The target is a group-specific protein from Bacillales.

Target sequence: MVKYQSVNCFEYIESWSYYIEKAKVTNNNLYLTFDSIEITKKHPLNPFNNGWEINKATLTFYDFEVIDAGYYDCSHVQKQEIIFDKDCLYVPTSLLEVINDFTLIIEDIKEQNETFFEHSFEGWAWKFGEDIWGYFKIRYTRMEMTWDSFHNQRDK

Starting binder: GLHFNDETRLKLAAAILEFRRRAIEEAAANDDDEDGVSPYSPAGRRRIAAKYRDEPREIILRAHRNQ

Modelled complex:
């Protein structure tokens, strides 16, 4: 039994540079477990006056669909300054191949209505013996975050 | 999250990945009492990301203010 649970609440969750420890797809749901993630001081279940890291939070995306997933292949670029959309090849791939030792950096809800959220995620994935830029976009009907403890205070 | 047009977003991605690569190279060059854990191993990469968690955030926030 989990101790804490919130639904959606995206504006109160900060995932900047937080590691996805485990990714699992079961029964049309995506489960992403972060080794830690941050909630802001305004999060409804935050009893503190600061942002706080919570440990091993699982985000469950219900009835999800992969809209796009891939990485930027820059392996053939021989120049010092790389322009991703000019010099690199976006390589579509499977979601679970992108989410390989993945650290989330940027996320953005592209569309939201009464039926679904469409949500993009980007960050470092591990491929070819190095960190590369990965991207995935999913559609889902609701997101649920569950966790059992507060680990560490953040500034503000 | 914060919204960026595609050109700005991809420039941010490149800058953040470069910061990441420099942080890993610095950790490798400064080998210390991390018990020999490679900065290129899963554990080492996670430690470096946690150590420099705020720097990508500041890069992104600055770019958002300037667009």
């Amino acid at each position: 039994m989990v101790k804490y649970q919130s639904v959606n609440c995206f504006e109160y969750i900060e995932s900047w540079s937080y590691y996805i420890e485990k990714a699992k797809v079961t029964n049309n749901n995506l489960y992403l477990t972060f080794d830690s993630i941050e909630i802001t001081k305004k999060h409804p279940l935050n009893p503190f006056n600061n942002g706080w890291e919570i440990n091993k939070a699982t985000l469950t995306f219900y009835d999800f669909e992969v809209i796009d997933a891939g990485y930027y292949d820059c392996s053939h670029v021989q120049k010092q300054e790389i322009i991703f959309d000019k010099d690199c090849l976006y390589v579509p791939t499977s979601l679970l191949e992108v989410i390989n030792d993945f650290t989330l950096i940027i996320e953005d809800i592209k569309e939201q209505n009464e039926t679904f959220f469409e949500h993009s995620f980007e960050g470092w994935a591990w491929k070819f013996g190095e960190d590369i830029w990965g991207y995935f976009k999913i559609r889902y009907t609701r997101m649920e975050m569950t966790w059992d403890s507060f680990h560490n205070q953040r500034d503000k | 999250g914060l919204h960026f047009n595609d050109e700005t977003r991809l420039k941010l991605a490149a800058a953040i990945l470069e910061f990441r690569r420099r942080a890993i190279e610095e950790a490798a060059a400064n080998d210390d009492d991390e018990d020999g854990v490679s900065p290129y191993s899963p554990a080492g990469r996670r430690r470096i990301a946690a150590k420099y968690r705020d720097e990508p955030r500041e890069i992104i926030l600055r770019a958002h203010r300037n667009q």

All structures and binding outcomes here are computed predictions, with no experimental measurements behind them.

The first trial makes two mutations in the starting binder, our initial baseline: Leu17Val in helix 1 and Arg45Tyr in helix 2. Leu17 rests against target Asp131, while Arg45 forms salt bridges with target Asp101 and Asp131 and lies against Trp126. Compared with the baseline, the pair produces much looser predicted binding. No reliable bound arrangement emerges. Lost charge pairing is a plausible cause, though the shorter valine could also contribute.

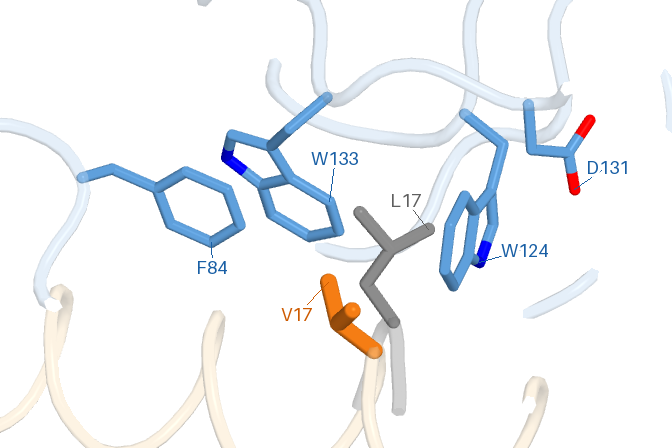
Leu17Val near target Phe84, Trp124, Asp131 and Trp133, with the old side chain gray, the new one orange and target residues blue. The close-ups each come from a single predicted structure, whose polar contacts are dashed; some don't hold up in repeat predictions, and the text doesn't count them.

Trial 2 combines His3Asn in the N-terminal loop with Ala13Val in helix 1. His3 hydrogen-bonds to target Asp108, and Ala13 sits against target Phe84 and Trp133. With both in place, the target is predicted to be engaged worse than by the baseline. Asn3 loses the hydrogen bond. Val13 keeps its aromatic partners, but nearby binder residues lose packing, so its extra bulk may displace the helix.

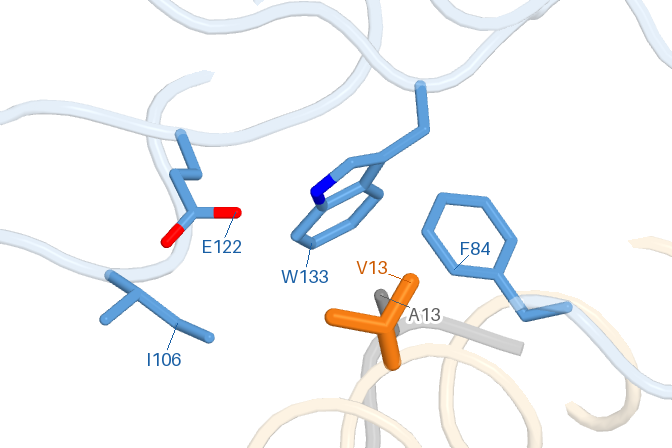
Ala13Val with target Phe84, Ile106, Glu122 and Trp133.

Trial 3 pairs Arg21Ser with Arg45Phe. Arg21, in helix 1, only grazes target Glu130 and Asp131, whereas Arg45 bridges to the target's aspartates. The expected effect on affinity is strongly detrimental, and the binder cannot be placed with confidence. Both aromatic replacements of Arg45 have fared badly, suggesting that its charge matters, although neither comes alone.

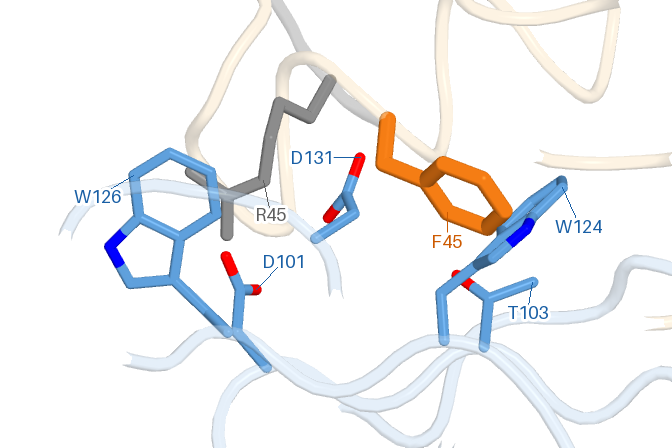
Arg45Phe, laid onto the baseline's pose, with target Asp101, Trp126 and Asp131.

Trial 4 makes Ile16Arg in helix 1, where isoleucine contacts target Ile105 and Trp124. This mutation produces far looser predicted binding than the baseline, with no dependable pose. Burying a charge among nonpolar side chains means stripping away its water, which probably explains the penalty.

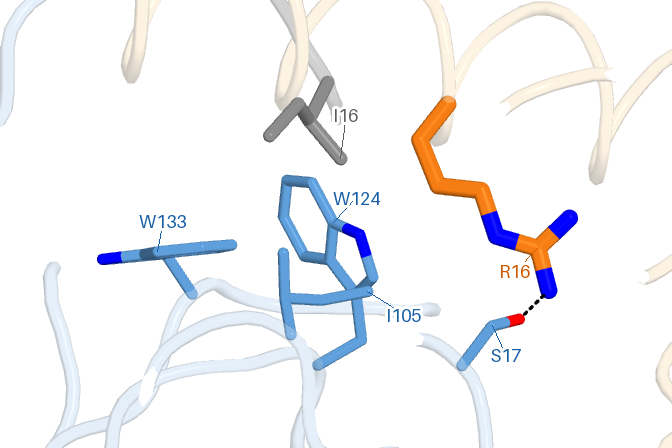
Ile16Arg with target Ser17, Ile105, Trp124 and Trp133.

Trial 5 replaces the same isoleucine, beside target Ile105 and Trp124, with its isomer: Ile16Leu. With leucine in place, the modelled binder engages the target better than the baseline does. Leu16 lies against target Trp124 and Trp133 and makes a backbone hydrogen bond to Trp124, while binder Phe19 also reaches that residue. Moving the branch point away from the backbone may suit both the helix and this aromatic surface. Ile16Leu is carried forward.

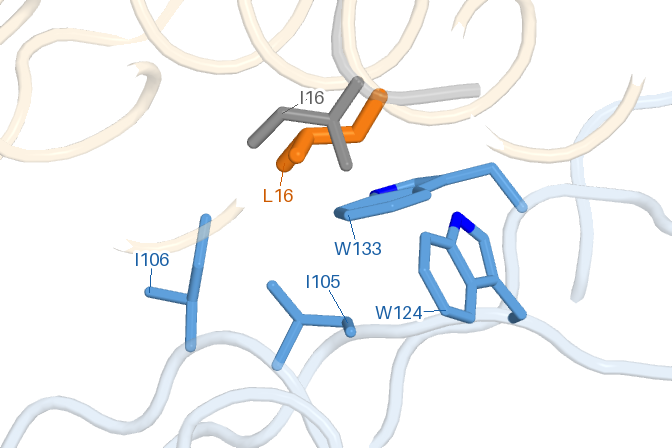
Ile16Leu with target Ile105, Ile106, Trp124 and Trp133.

Trial 6 introduces Phe4Tyr and Ala13Leu. Phe4, in the N-terminal loop, touches target Ile106, and Ala13 faces target Phe84 and Trp133. The predicted effect on affinity is severely detrimental. There is no trustworthy complex to inspect, but leucine may be too large for position 13, or tyrosine's hydroxyl may be poorly accommodated.

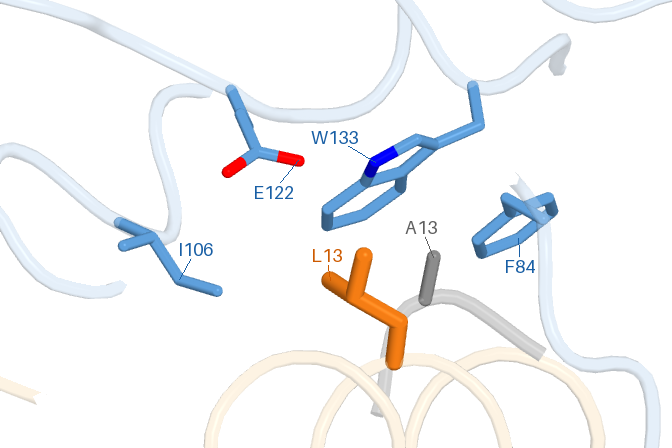
Ala13Leu with target Phe84, Ile106, Glu122 and Trp133.

Trial 7, Asp31Gly, changes a loop residue that has no lasting contact with the target. Compared with the baseline, it produces roughly equivalent predicted binding. Glycine makes no stable contact either, consistent with a position outside the interface. The baseline keeps Asp31.

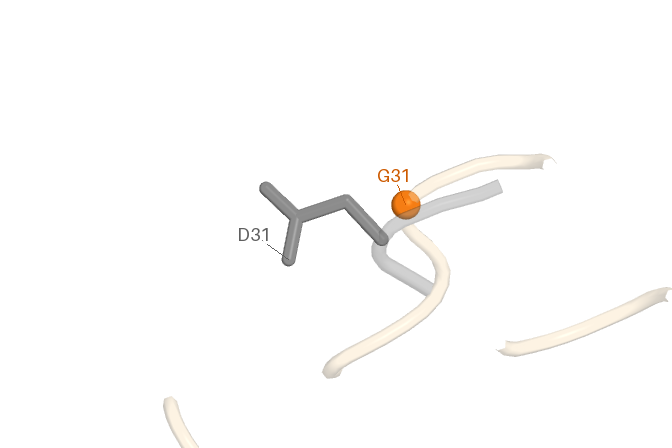
Asp31Gly, with no target residue close enough to draw.

Trial 8 combines Leu16Ala with Arg46Leu. Leu16 contacts target Trp124 and Trp133, while Arg46, in helix 2, lies against target Tyr19 and pairs with Asp35. With these mutations, predicted engagement is far worse than the baseline's, and no convincing pose is found. The cause could be lost hydrophobic bulk, the lost salt bridge, or both.

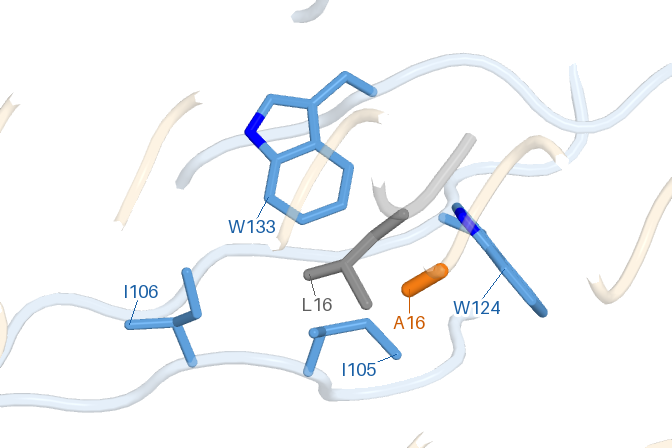
Leu16Ala with target Ile105, Ile106, Trp124 and Trp133.

Trial 9 makes Arg9Lys in helix 1. Arg9 hydrogen-bonds to target Tyr72 and lies against Glu122 in a salt bridge. The expected effect on affinity is detrimental. Lysine keeps the salt bridge but loses the hydrogen bond and packing, and its charge sits near target Lys110. Positive charge alone seems insufficient here, since arginine's broad guanidinium group can serve more partners.

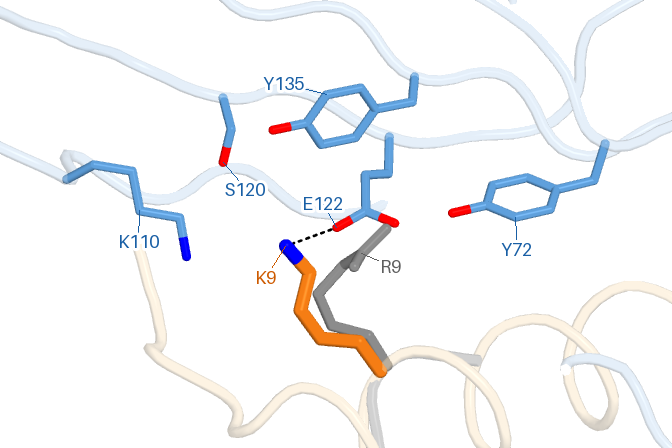
Arg9Lys with target Tyr72, Lys110 and Glu122.

Trial 10 joins Ala13Leu to Arg53Ala. Ala13 adjoins target Phe84 and Trp133. Binder Arg53, in helix 2, lies along target Trp16, Ser17 and Tyr18, hydrogen-bonds to the Ser17 backbone and pairs with target Glu53. Together the mutations produce much looser predicted binding than the baseline. Leu13 retains its aromatic neighbours, but Ala53 merely brushes target Ser17. Losing the arginine's network probably hurts, though every enlargement of Ala13 has also accompanied a decline.

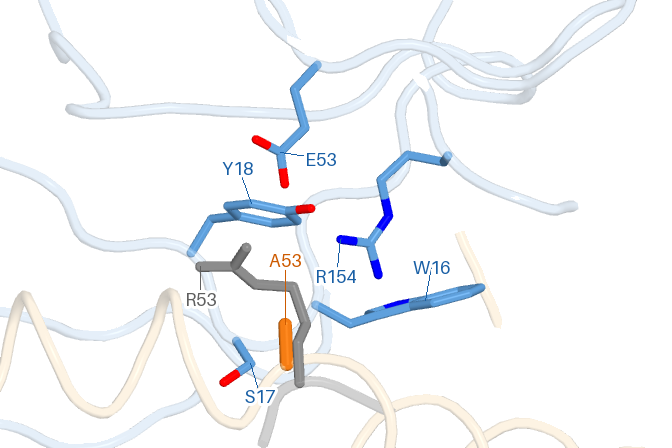
Arg53Ala with target Trp16, Ser17, Tyr18 and Glu53.

Trial 11 makes Arg57Gln in helix 2, where arginine touches target Trp16 and the similarly charged Lys156. With glutamine in place, the target is predicted to be engaged about as well as by the baseline. Gln57 still contacts target Trp16, and relief from repulsion may offset the packing it gives up. Arg57 is retained.

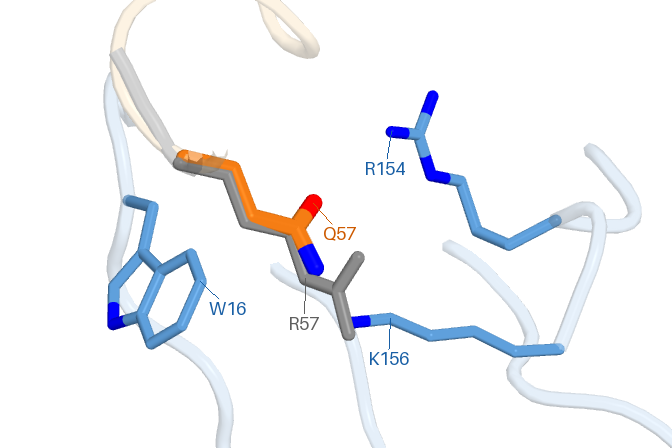
Arg57Gln with target Trp16, Arg154 and Lys156.

Trial 12, Leu16Met, returns to the residue facing target Trp124 and Trp133. The computed effect on affinity is strongly detrimental. Methionine keeps these partners and the backbone hydrogen bond and adds target Ile105, while binder Arg53 loses contact with target Trp16. These contacts do not explain so large a drop, though ordering a longer, more flexible side chain may carry a cost.

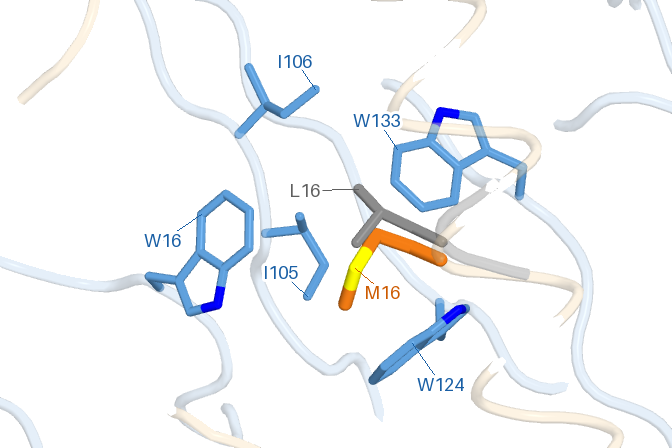
Leu16Met with target Trp16, Ile105, Trp124 and Trp133.

Trial 13 makes Asp54Pro in helix 2. Asp54 forms a salt bridge with target Arg154 and lies near target Asp155. Relative to the baseline, the mutation produces far looser predicted binding, leaving the binder's placement uncertain. Proline removes the charge and lacks the backbone NH used in helical hydrogen bonds, so it may also distort the helix.

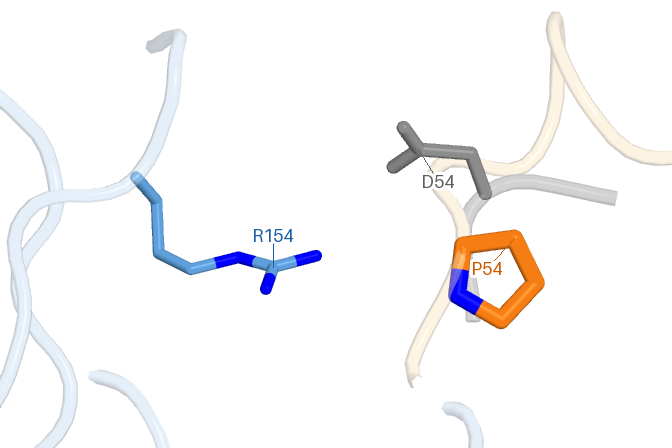
Asp54Pro with target Arg154.

Trial 14 brings Pro56Ile and Ile59Met into helix 2. Pro56 only skims target Ser17 and Trp124, and Ile59 has no persistent target contact. With both mutations, the target is predicted to be engaged better than by the baseline. Ile56 settles against target Ser17 and Trp124, while Met59 stays out of the interface. Binder Arg57 gains a salt bridge to target Glu14, and Leu16 loses its backbone hydrogen bond. Removing a helical proline may help, but neither mutation is tested alone. Both are carried forward.

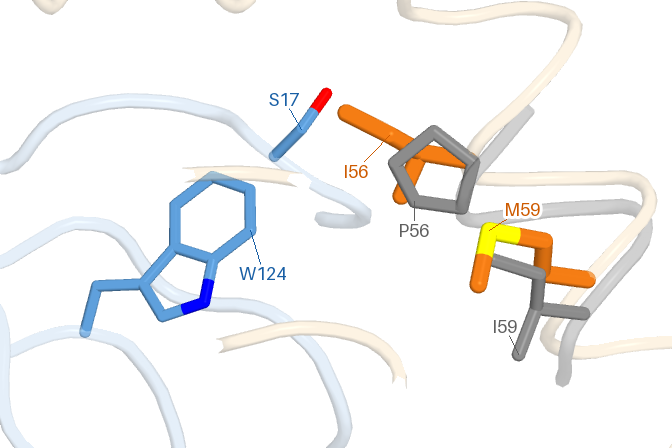
Pro56Ile and Ile59Met with target Ser17 and Trp124.

Trial 15 makes Leu17Trp. In the current baseline, Leu17 nestles among target Phe84, Trp124, Asp131, Ile132 and Trp133. The expected effect on affinity is heavily detrimental. Trp17 contacts target Cys74, Ile82 and Phe84 and hydrogen-bonds to the Asp131 backbone, while binder Phe4, Arg9 and Leu16 each lose some packing. The large ring apparently cannot fit where leucine does, and its new contacts seem not to repay the disturbance.

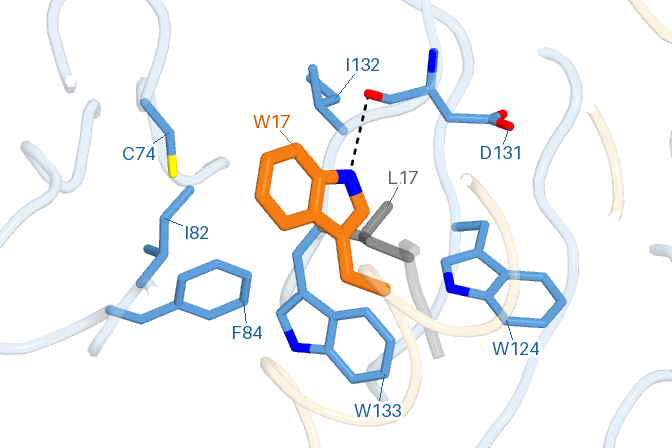
Leu17Trp with target Cys74, Ile82, Phe84, Trp124, Asp131 and Trp133.

Trial 16 combines Ala43Glu and Ile56Val in helix 2. Ala43 makes no sustained target contact, and Ile56 rests on target Ser17 and Trp124. Compared with the baseline, the pair produces tighter predicted binding. Glu43 finds no steady partner on the target and Val56 touches it only lightly, so the contacts do not explain the gain. Close packing at position 56 appears unnecessary. Both mutations are kept.

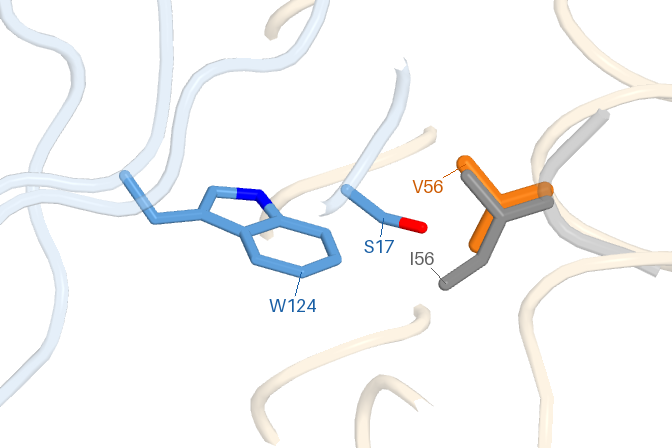
Ile56Val with target Ser17 and Trp124.

The best design overall differs from the start by Ile16Leu, Ala43Glu, Pro56Val and Ile59Met. It is predicted to bind far better than the starting binder, and its interface is modelled with confidence.

Best design: GLHFNDETRLKLAAALLEFRRRAIEEAAANDDDEDGVSPYSPEGRRRIAAKYRDEVREMILRAHRNQ

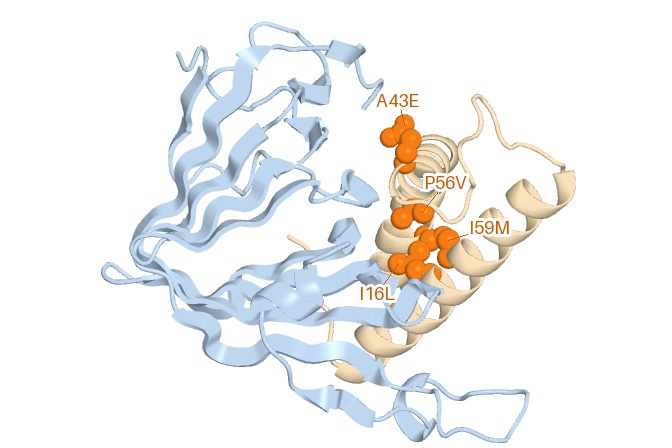
The whole final complex, with the target pale blue, the binder pale orange and side chains that differ from the start as orange spheres.

Against this target, the predictions favor closely sized nonpolar side chains on helix 1, facing target Phe84, Trp124 and Trp133. That means leucine at binder positions 16 and 17 and probably alanine at 13, although position 13 is only ever changed alongside another. Binder Leu2, Phe4, Ile60 and Leu61 extend the nonpolar contact over target Trp16 and Ile106.

Around this core, the favored design pairs charges: binder Arg9 with target Glu122, Arg20 with Asp131, Arg45 with Asp101, Arg46 with Asp35, Arg53 with Glu53, and Asp54 with Arg154. The case for arginine is clearest at position 9. At 45, 46 and 53 it rests on paired mutations, and position 20 is untested. Binder positions 31 and 57 tolerate glycine and glutamine respectively, and the leading designs carry valine or isoleucine in place of proline at 56.

The predictions argue against arginine or methionine at binder position 16, tryptophan at 17, lysine at 9 and proline at 54. Less certainly, they also disfavor enlarging Ala13 or trading the arginines at 45, 46 and 53 for uncharged side chains.